The target was the oncoprotein-induced transcript 3 protein-like from Mytilus, possibly a single domain of it.

Target sequence: IQDPCNVYRSVNDAEKRSTGFYVDWTVDDPISDEILEEDWYRFFSDNGDDMPTSPPGIMNCGTINPLWLNGTLPTFVDGNMTAIACMQTNNSVCEQSYNIVIRNCDGYYVYHLPPSTSNSSYCFGSGPVKCPHEMSSETETLSRLQFCQND

Starting binder sequence: QKLSIKQQFKLHKQHPIDVMDEYLENGGTFSPENQKLYDDLKSLKDSLLSDSDDDDGDGGTVSVNTIIKYLILYFEVQKKVREEKKKKKKQ

Modelled complex:
Amino acid sequence: IQDPCNVYRSVNDAEKRSTGFYVDWTVDDPISDEILEEDWYRFFSDNGDDMPTSPPGIMNCGTINPLWLNGTLPTFVDGNMTAIACMQTNNSVCEQSYNIVIRNCDGYYVYHLPPSTSNSSYCFGSGPVKCPHEMSSETETLSRLQFCQND
Amino acid sequence: QKLSIKQQFKLHKQHPIDVMDEYLENGGTFSPENQKLYDDLKSLKDSLLSDSDDDDGDGGTVSVNTIIKYLILYFEVQKKVREEKKKKKKQ
């Protein structure tokens, strides 16, 4: 049995999965974890890797229907903790629930995640989206650049 | 400071219509359910969006749930249109 803290799939550049990333449908492609293969994942983001523990609101986390943790995150001594993720829709903070497993790896979390429903995605991290370090095209990120002010 | 979904849709609804029109002009098709959504969206008048900025049972206006259905269709079509453009560039 392999330790999920050392054997996981990496999701790089997961900044759009934060509770602070509201989908602007005129320019963004919303994330959907419908095609996610069930496995252990680690999410790499400047916004953090903790699942929110309260409903973030629809259109947040880079998706239409965000999945949030109905419960608390484990401490590192809790081991592999079973948990419930809730899918928030316009009609309910928990339209559907999912059984997940969370492991605190003392400095980062790893998550065992099943695929979600279409037009939904797991949330990771909080607060405003970090400003891009590279100069992005003016049309793709202009509204977010106004928020972040680059010199 | 952020506009509601309904307000944003009122301002920008022509864009998803244009994307769907292009999809159909290039040979795309819809399921019967999506065809009805497209037909309803195409015939949607600003008056049905401008009577209320709320989704609180203002009769005769479009609900937020309906707008979400339009947006879901738009995202599906936009993905297909973008994928077709990528294929043409590779050719």

All structures and outcomes were computed rather than measured, each effect coming from a comparison of predicted interfaces.

## Variant 1: L71K

Carrying L71K, the binder was predicted to bind far worse than the starting design, which remained the template for further substitutions. Binder L71, in helix 3, had packed against target W25, whereas the lysine variant could not be placed reliably. A charged group was probably ill suited to this nonpolar contact.

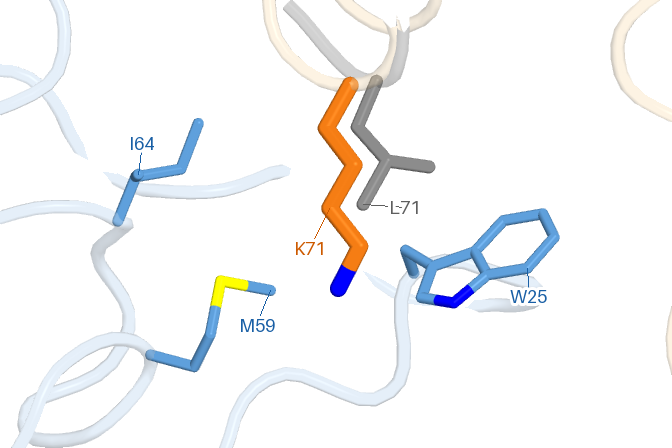
L71K laid onto the earlier pose, with the old side chain gray, the new one orange and target W25, M59 and I64 blue. Dashes in these pictures mark polar contacts in a single prediction; a bond that most other predictions lack is treated as absent in the text.

## Variant 2: D55R+I68E+F75W

The D55R+I68E+F75W change severely hurt predicted binding, and no dependable pose emerged. In the template, loop residue D55 had grazed target N90. In helix 3, I68 had lightly touched target I58, I64 and N90, and F75 had packed against target W25, P30 and I64. A carboxylate near the isoleucines or an oversized ring could have been responsible, but neither was tested alone.

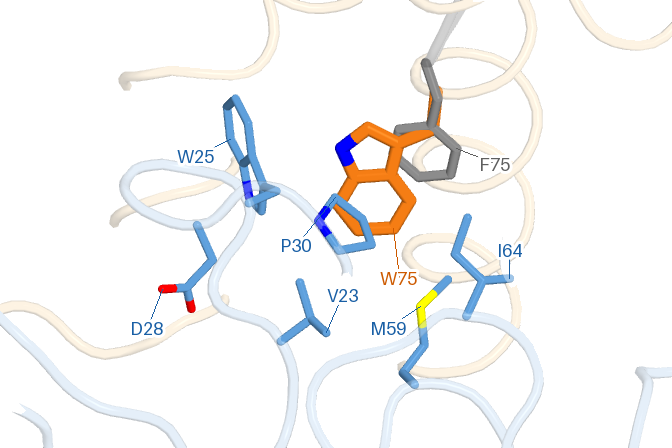
F75W with target V23, W25, P30 and I64.

## Variant 3: Q8L

With Q8L in the binder, the computed verdict was much weaker binding. Q8, in helix 1, had formed a hydrogen bond to target W25, which a leucine side chain cannot do. The variant had no reliable pose, suggesting that a polar group here helped to locate the binder.

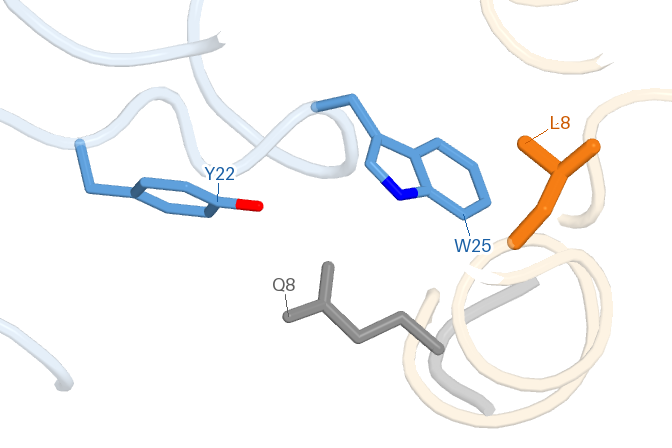
Q8L laid onto the earlier pose, beside target Y22 and W25.

## Variant 4: Q8R

Carrying Q8R, the binder was predicted to bind better than the template. Arginine exchanged the glutamine's hydrogen bond for packing against target Y22 and W25. Further along helix 1, H12 gained a backbone hydrogen bond to target W25, and H15 settled against target T26. A long side chain ending in a flat, positive group plausibly suited the aromatic rings. This variant became the template.

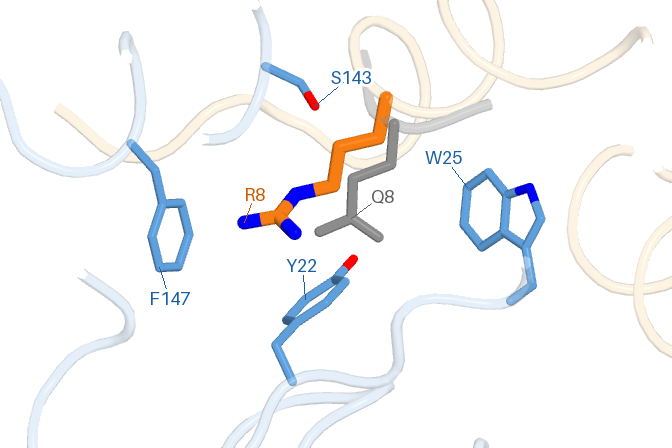
Q8R beside target Y22 and W25, with the old binder laid onto the new pose.

## Variant 5: L3Y+L11R+R82I

The L3Y+L11R+R82I change greatly weakened modelled binding and left the pose undetermined. Neither loop residue L3 nor L11 in helix 1 had touched the target consistently, while R82 in helix 3 had formed a salt bridge with target D29. Losing that charge pair was one possible cause, although the other substitutions could not be excluded.

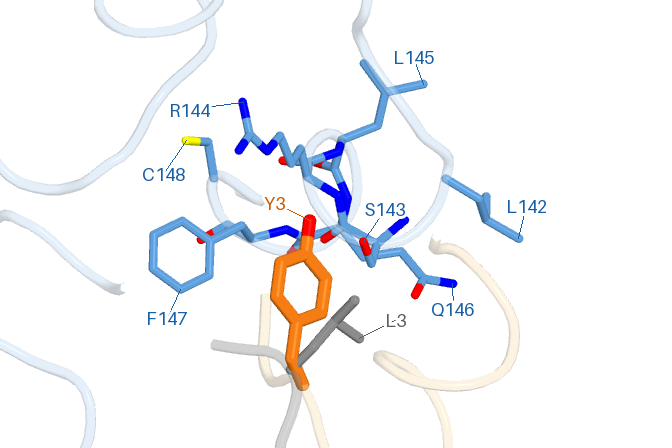
L3Y laid onto the earlier pose, near target residues L142 to C148.

## Variant 6: K2P

With K2P, predicted binding held steady, and the template was kept. K2, in the N-terminal loop, had only brushed target N60, and proline made no lasting contact. Binder I68, F75 and Q78 gained contacts with target N90, V23 and the W25 backbone, respectively, while W25 lost its backbone hydrogen bond from binder H12 and its packing with P16. These changes may have offset each other.

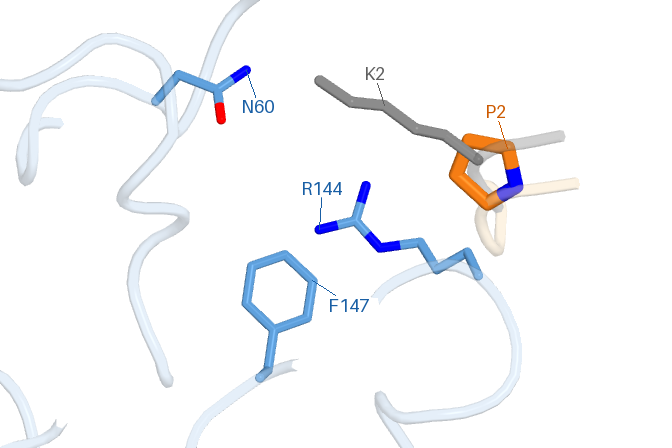
K2P with target N60, R144 and F147.

## Variant 7: R8V+H12L+Q78K

Carrying R8V+H12L+Q78K, the binder was expected to bind far worse than the template. R8 had lain against target Y22 and W25, and H12 against target W25 and T141, but their replacements scarcely reached W25. The pose shifted, and binder F9 and Y74 also lost interactions with that tryptophan. K78, in helix 3, turned a marginal contact with target D29 into a salt bridge, which apparently could not compensate.

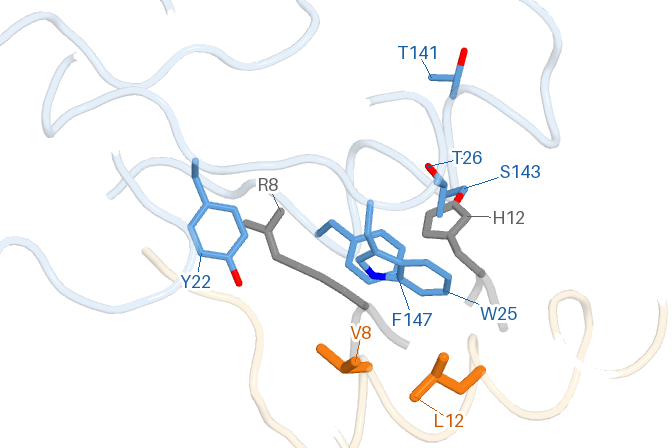
R8V+H12L with target Y22, W25, T26 and T141.

## Variant 8: L71E

The L71E change sharply reduced predicted binding. Leucine had rested on target W25, but no credible complex was obtained with glutamate. Since both charges had now fared badly at binder position 71, the likely problem was the loss of a hydrophobic side chain in a place where charge is costly to bury.

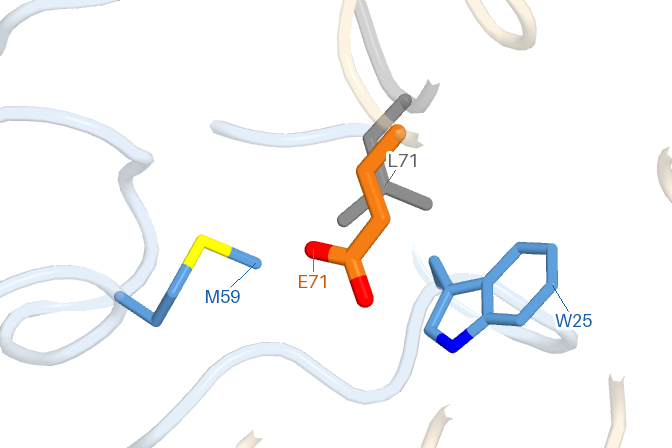
L71E with target W25 and M59.

## Variant 9: I5T+F9A+F75L

For I5T+F9A+F75L, the computed verdict was a large loss of binding. In helix 1, I5 had packed against target M59 and F9 against target W25, and neither replacement held a contact. The binder adopted a different pose, in which L75 met target N119 instead of the patch formed by W25, P30 and I64. Shrinking these hydrophobic side chains together probably removed the surface that fixed its orientation.

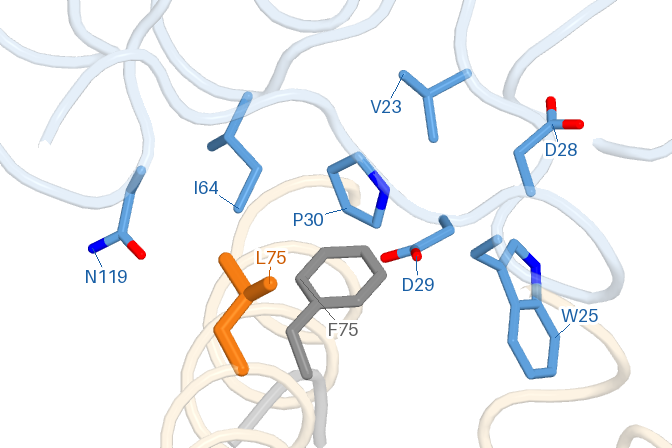
F75L with target W25, P30, I64 and N119.

## Variant 10: K2R+R8P+H15Y

Carrying K2R+R8P+H15Y, the binder was predicted to bind much more weakly, with no trustworthy pose. K2 had been peripheral, whereas R8 had engaged target Y22 and W25, and H15 target T26. Proline both removed the arginine side chain and risked distorting helix 1, making it a plausible but unproven cause.

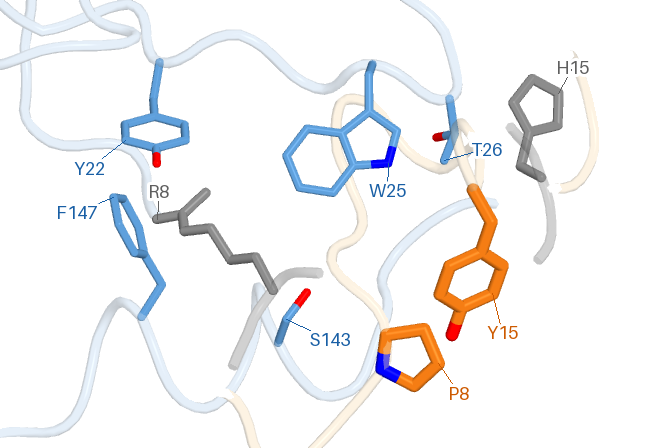
R8P+H15Y laid onto the earlier pose, with target Y22, W25 and T26.

## Variant 11: L3Q+L71V+R82N

The L3Q+L71V+R82N change hurt predicted binding. Binder position 3 still lacked a stable contact, and valine preserved the packing of position 71 against target W25. However, N82 lost the salt bridge to target D29, and binder H12 lost its backbone hydrogen bond to W25. These losses, perhaps with valine's smaller surface, seemed to outweigh a new contact between binder I5 and target I58.

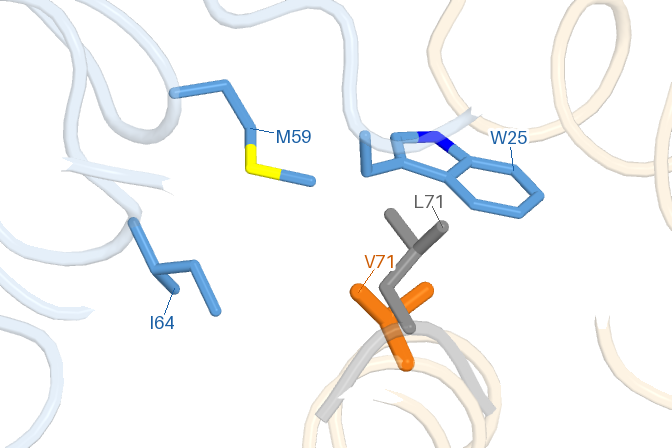
L71V with target W25, M59 and I64.

## Variant 12: L71R+F75Y+R82S

With L71R+F75Y+R82S, modelled binding worsened greatly, and the binder's placement became uncertain. The substitutions put a charge where L71 had met target W25, added a hydroxyl to the ring facing target W25, P30 and I64, and removed the partner of target D29. The result agreed with the earlier charged substitutions at position 71, without isolating that effect.

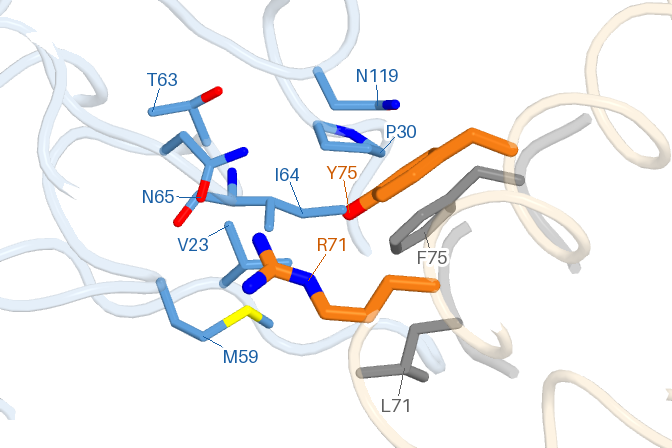
L71R+F75Y laid onto the earlier pose, with target V23, P30, M59 and I64.

## Variant 13: K2P+P16F+I68L

Carrying K2P+P16F+I68L, the binder was predicted to bind better than the template. L68 packed against target I58 and N90, which isoleucine had only grazed. F16, in helix 1, kept proline's contact with target W25, and P2 lightly touched target C148 and Q149. The pose shifted, bringing binder I5 onto target W25 and I58 and binder L71 onto target M59, while F9 and H12 withdrew from W25.

A closer hydrophobic fit may have explained the gain. K2P alone had been neutral, which pointed toward the other substitutions without distinguishing them. All three joined Q8R in the new template.

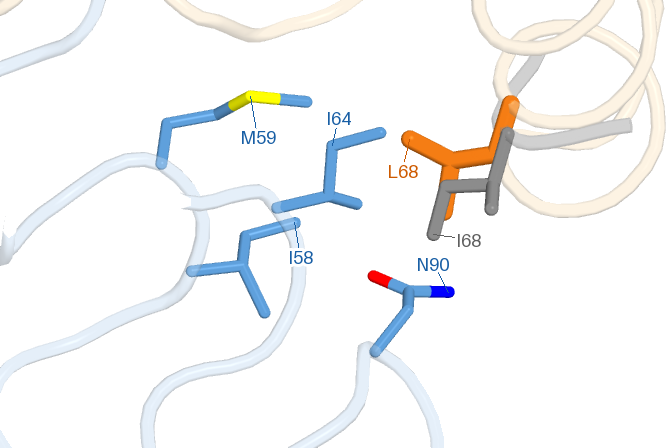
I68L with target I58, M59, I64 and N90.

## Variant 14: L3Y+R8M+L71F

The L3Y+R8M+L71F change was highly damaging to predicted binding. In the new template, R8 had packed against target Y22, W25 and M135, hydrogen-bonded to the V23 backbone and formed a salt bridge with E134. Methionine retained only the W25 contact, and Y3 lost leucine's packing with target M135 and N150. F71 reached additionally to target P30 and I64, but binder F75 lost I64. The added nonpolar contacts apparently could not replace what the binder's N-terminal region had supplied.

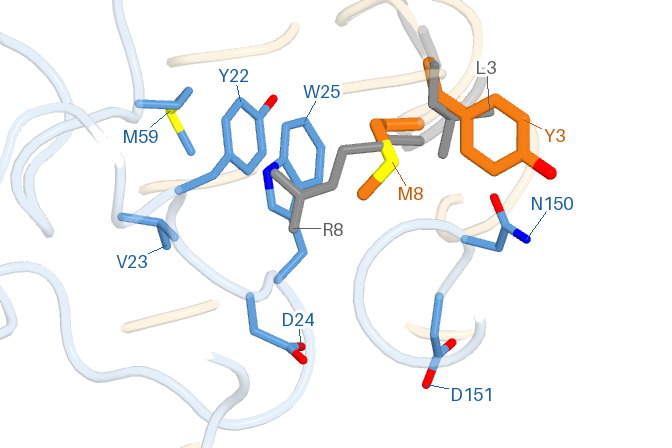
L3Y+R8M with target Y22, V23, W25 and N150.

## Variant 15: I5A

For I5A, the computed verdict was weaker binding. Binder I5 had spanned target W25 and I58, whereas alanine hardly reached W25. As the only substitution, it gave direct support to the inference that this position needed enough hydrophobic bulk to fill the space between them.

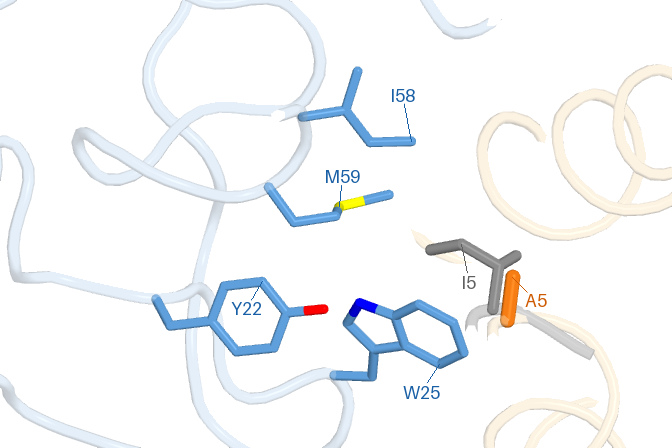
I5A with target Y22, W25, I58 and M59.

## Variant 16: M20L

Carrying M20L, the binder was expected to bind like the template, which was retained. Neither side chain at this helix 1 position made a persistent target contact, probably explaining the tolerance. Elsewhere, binder H15 and K79 gained packing with target T26 and D29, respectively, while binder L71 lost target M59.

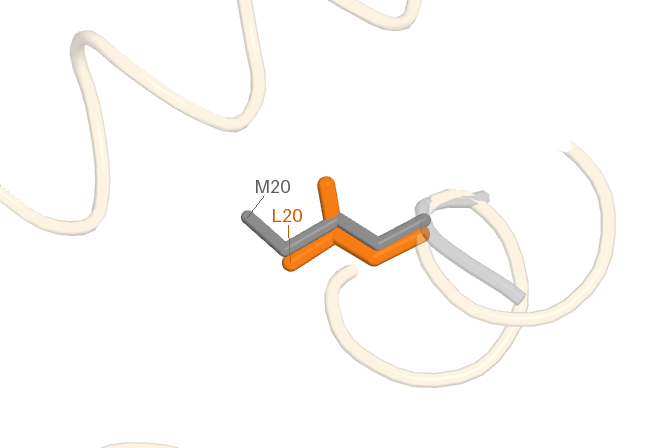
M20L with the old binder laid onto the new pose and no target residue near enough to draw.

## Variant 17: Q78R

The Q78R change was about neutral for predicted binding and was not carried forward. Binder Q78 had hydrogen-bonded to the backbone of target T26. Arginine kept that bond, added others to the target backbone at W25 and D28, packed against V27 and paired with D29. Binder R82 meanwhile traded its bond to the V27 backbone for a salt bridge with D29. The richer contacts did not explain the unchanged outcome.

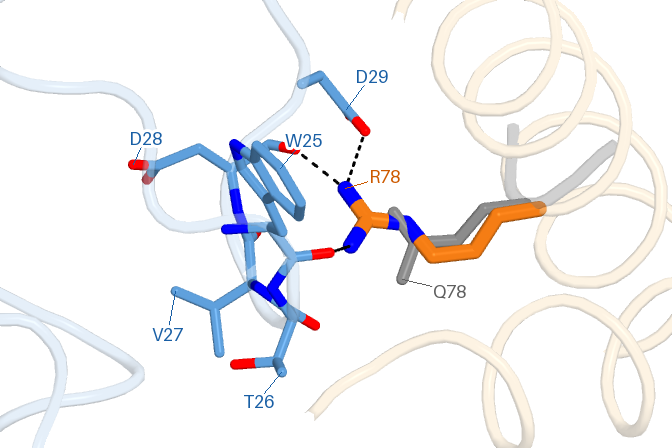
Q78R with target residues W25 to D29.

## Variant 18: P2K+N26D+F75S

With P2K+N26D+F75S, predicted binding worsened drastically. Binder position 2 remained marginal, and position 26 in helix 1 had no regular target contact before or after. F75, however, had covered target V23, W25, P30 and I64, of which serine kept only P30. The pose shifted, and binder Q78 lost its bond to target T26. Removal of the ring was the likeliest cause, though it was not tested separately.

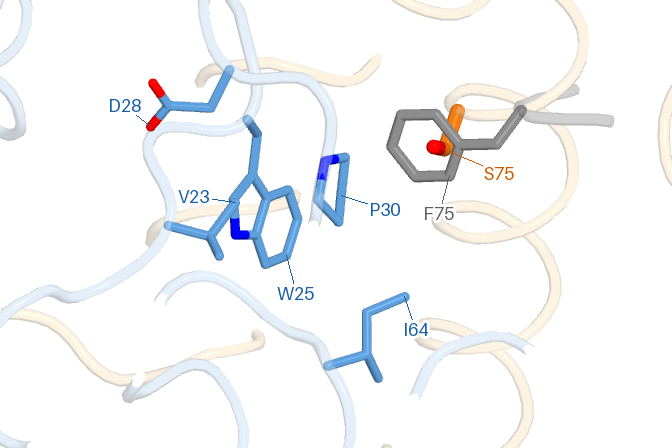
F75S with target V23, W25, P30 and I64.

## The resulting design and the target's preferences

The best design was variant 13, which carried K2P+Q8R+P16F+I68L relative to the start. It was predicted to bind far better than the starting binder, through a confidently modelled interface.

Final sequence: QPLSIKQRFKLHKQHFIDVMDEYLENGGTFSPENQKLYDDLKSLKDSLLSDSDDDDGDGGTVSVNTILKYLILYFEVQKKVREEKKKKKKQ

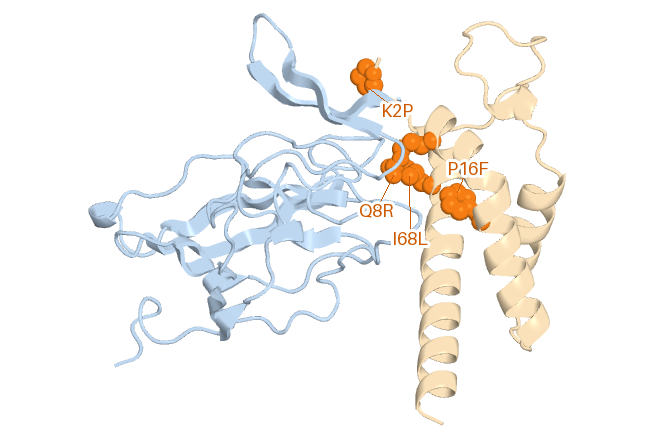
The whole final complex, with the target pale blue, the binder pale orange and side chains differing from the start as orange spheres.

The predictions favored a binder that surrounded target W25, using I5, R8 and F16 from helix 1 and L71, Y74 and F75 from helix 3. Single substitutions supported a bulky hydrophobic residue at position 5, leucine over a charged residue at 71, and arginine at 8, where it could reach both the target's aromatic rings and E134. Combined substitutions suggested, less directly, phenylalanine at 16 and 75, leucine at 68 against target I58 and N90, and arginine at 82 beside the target loop bearing T26 and V27. Binder L3 packed against target M135 and N150, while binder N65, never varied, hydrogen-bonded to target N90 and N91.

The predictions disfavored charge at binder position 71, nonpolar replacements at 8 and smaller side chains at 5, and every variant that replaced F75 fared far worse. Extra polar contacts from position 78 brought no computed benefit, so the target appeared chiefly to reward close hydrophobic packing around W25, with a well-placed arginine alongside.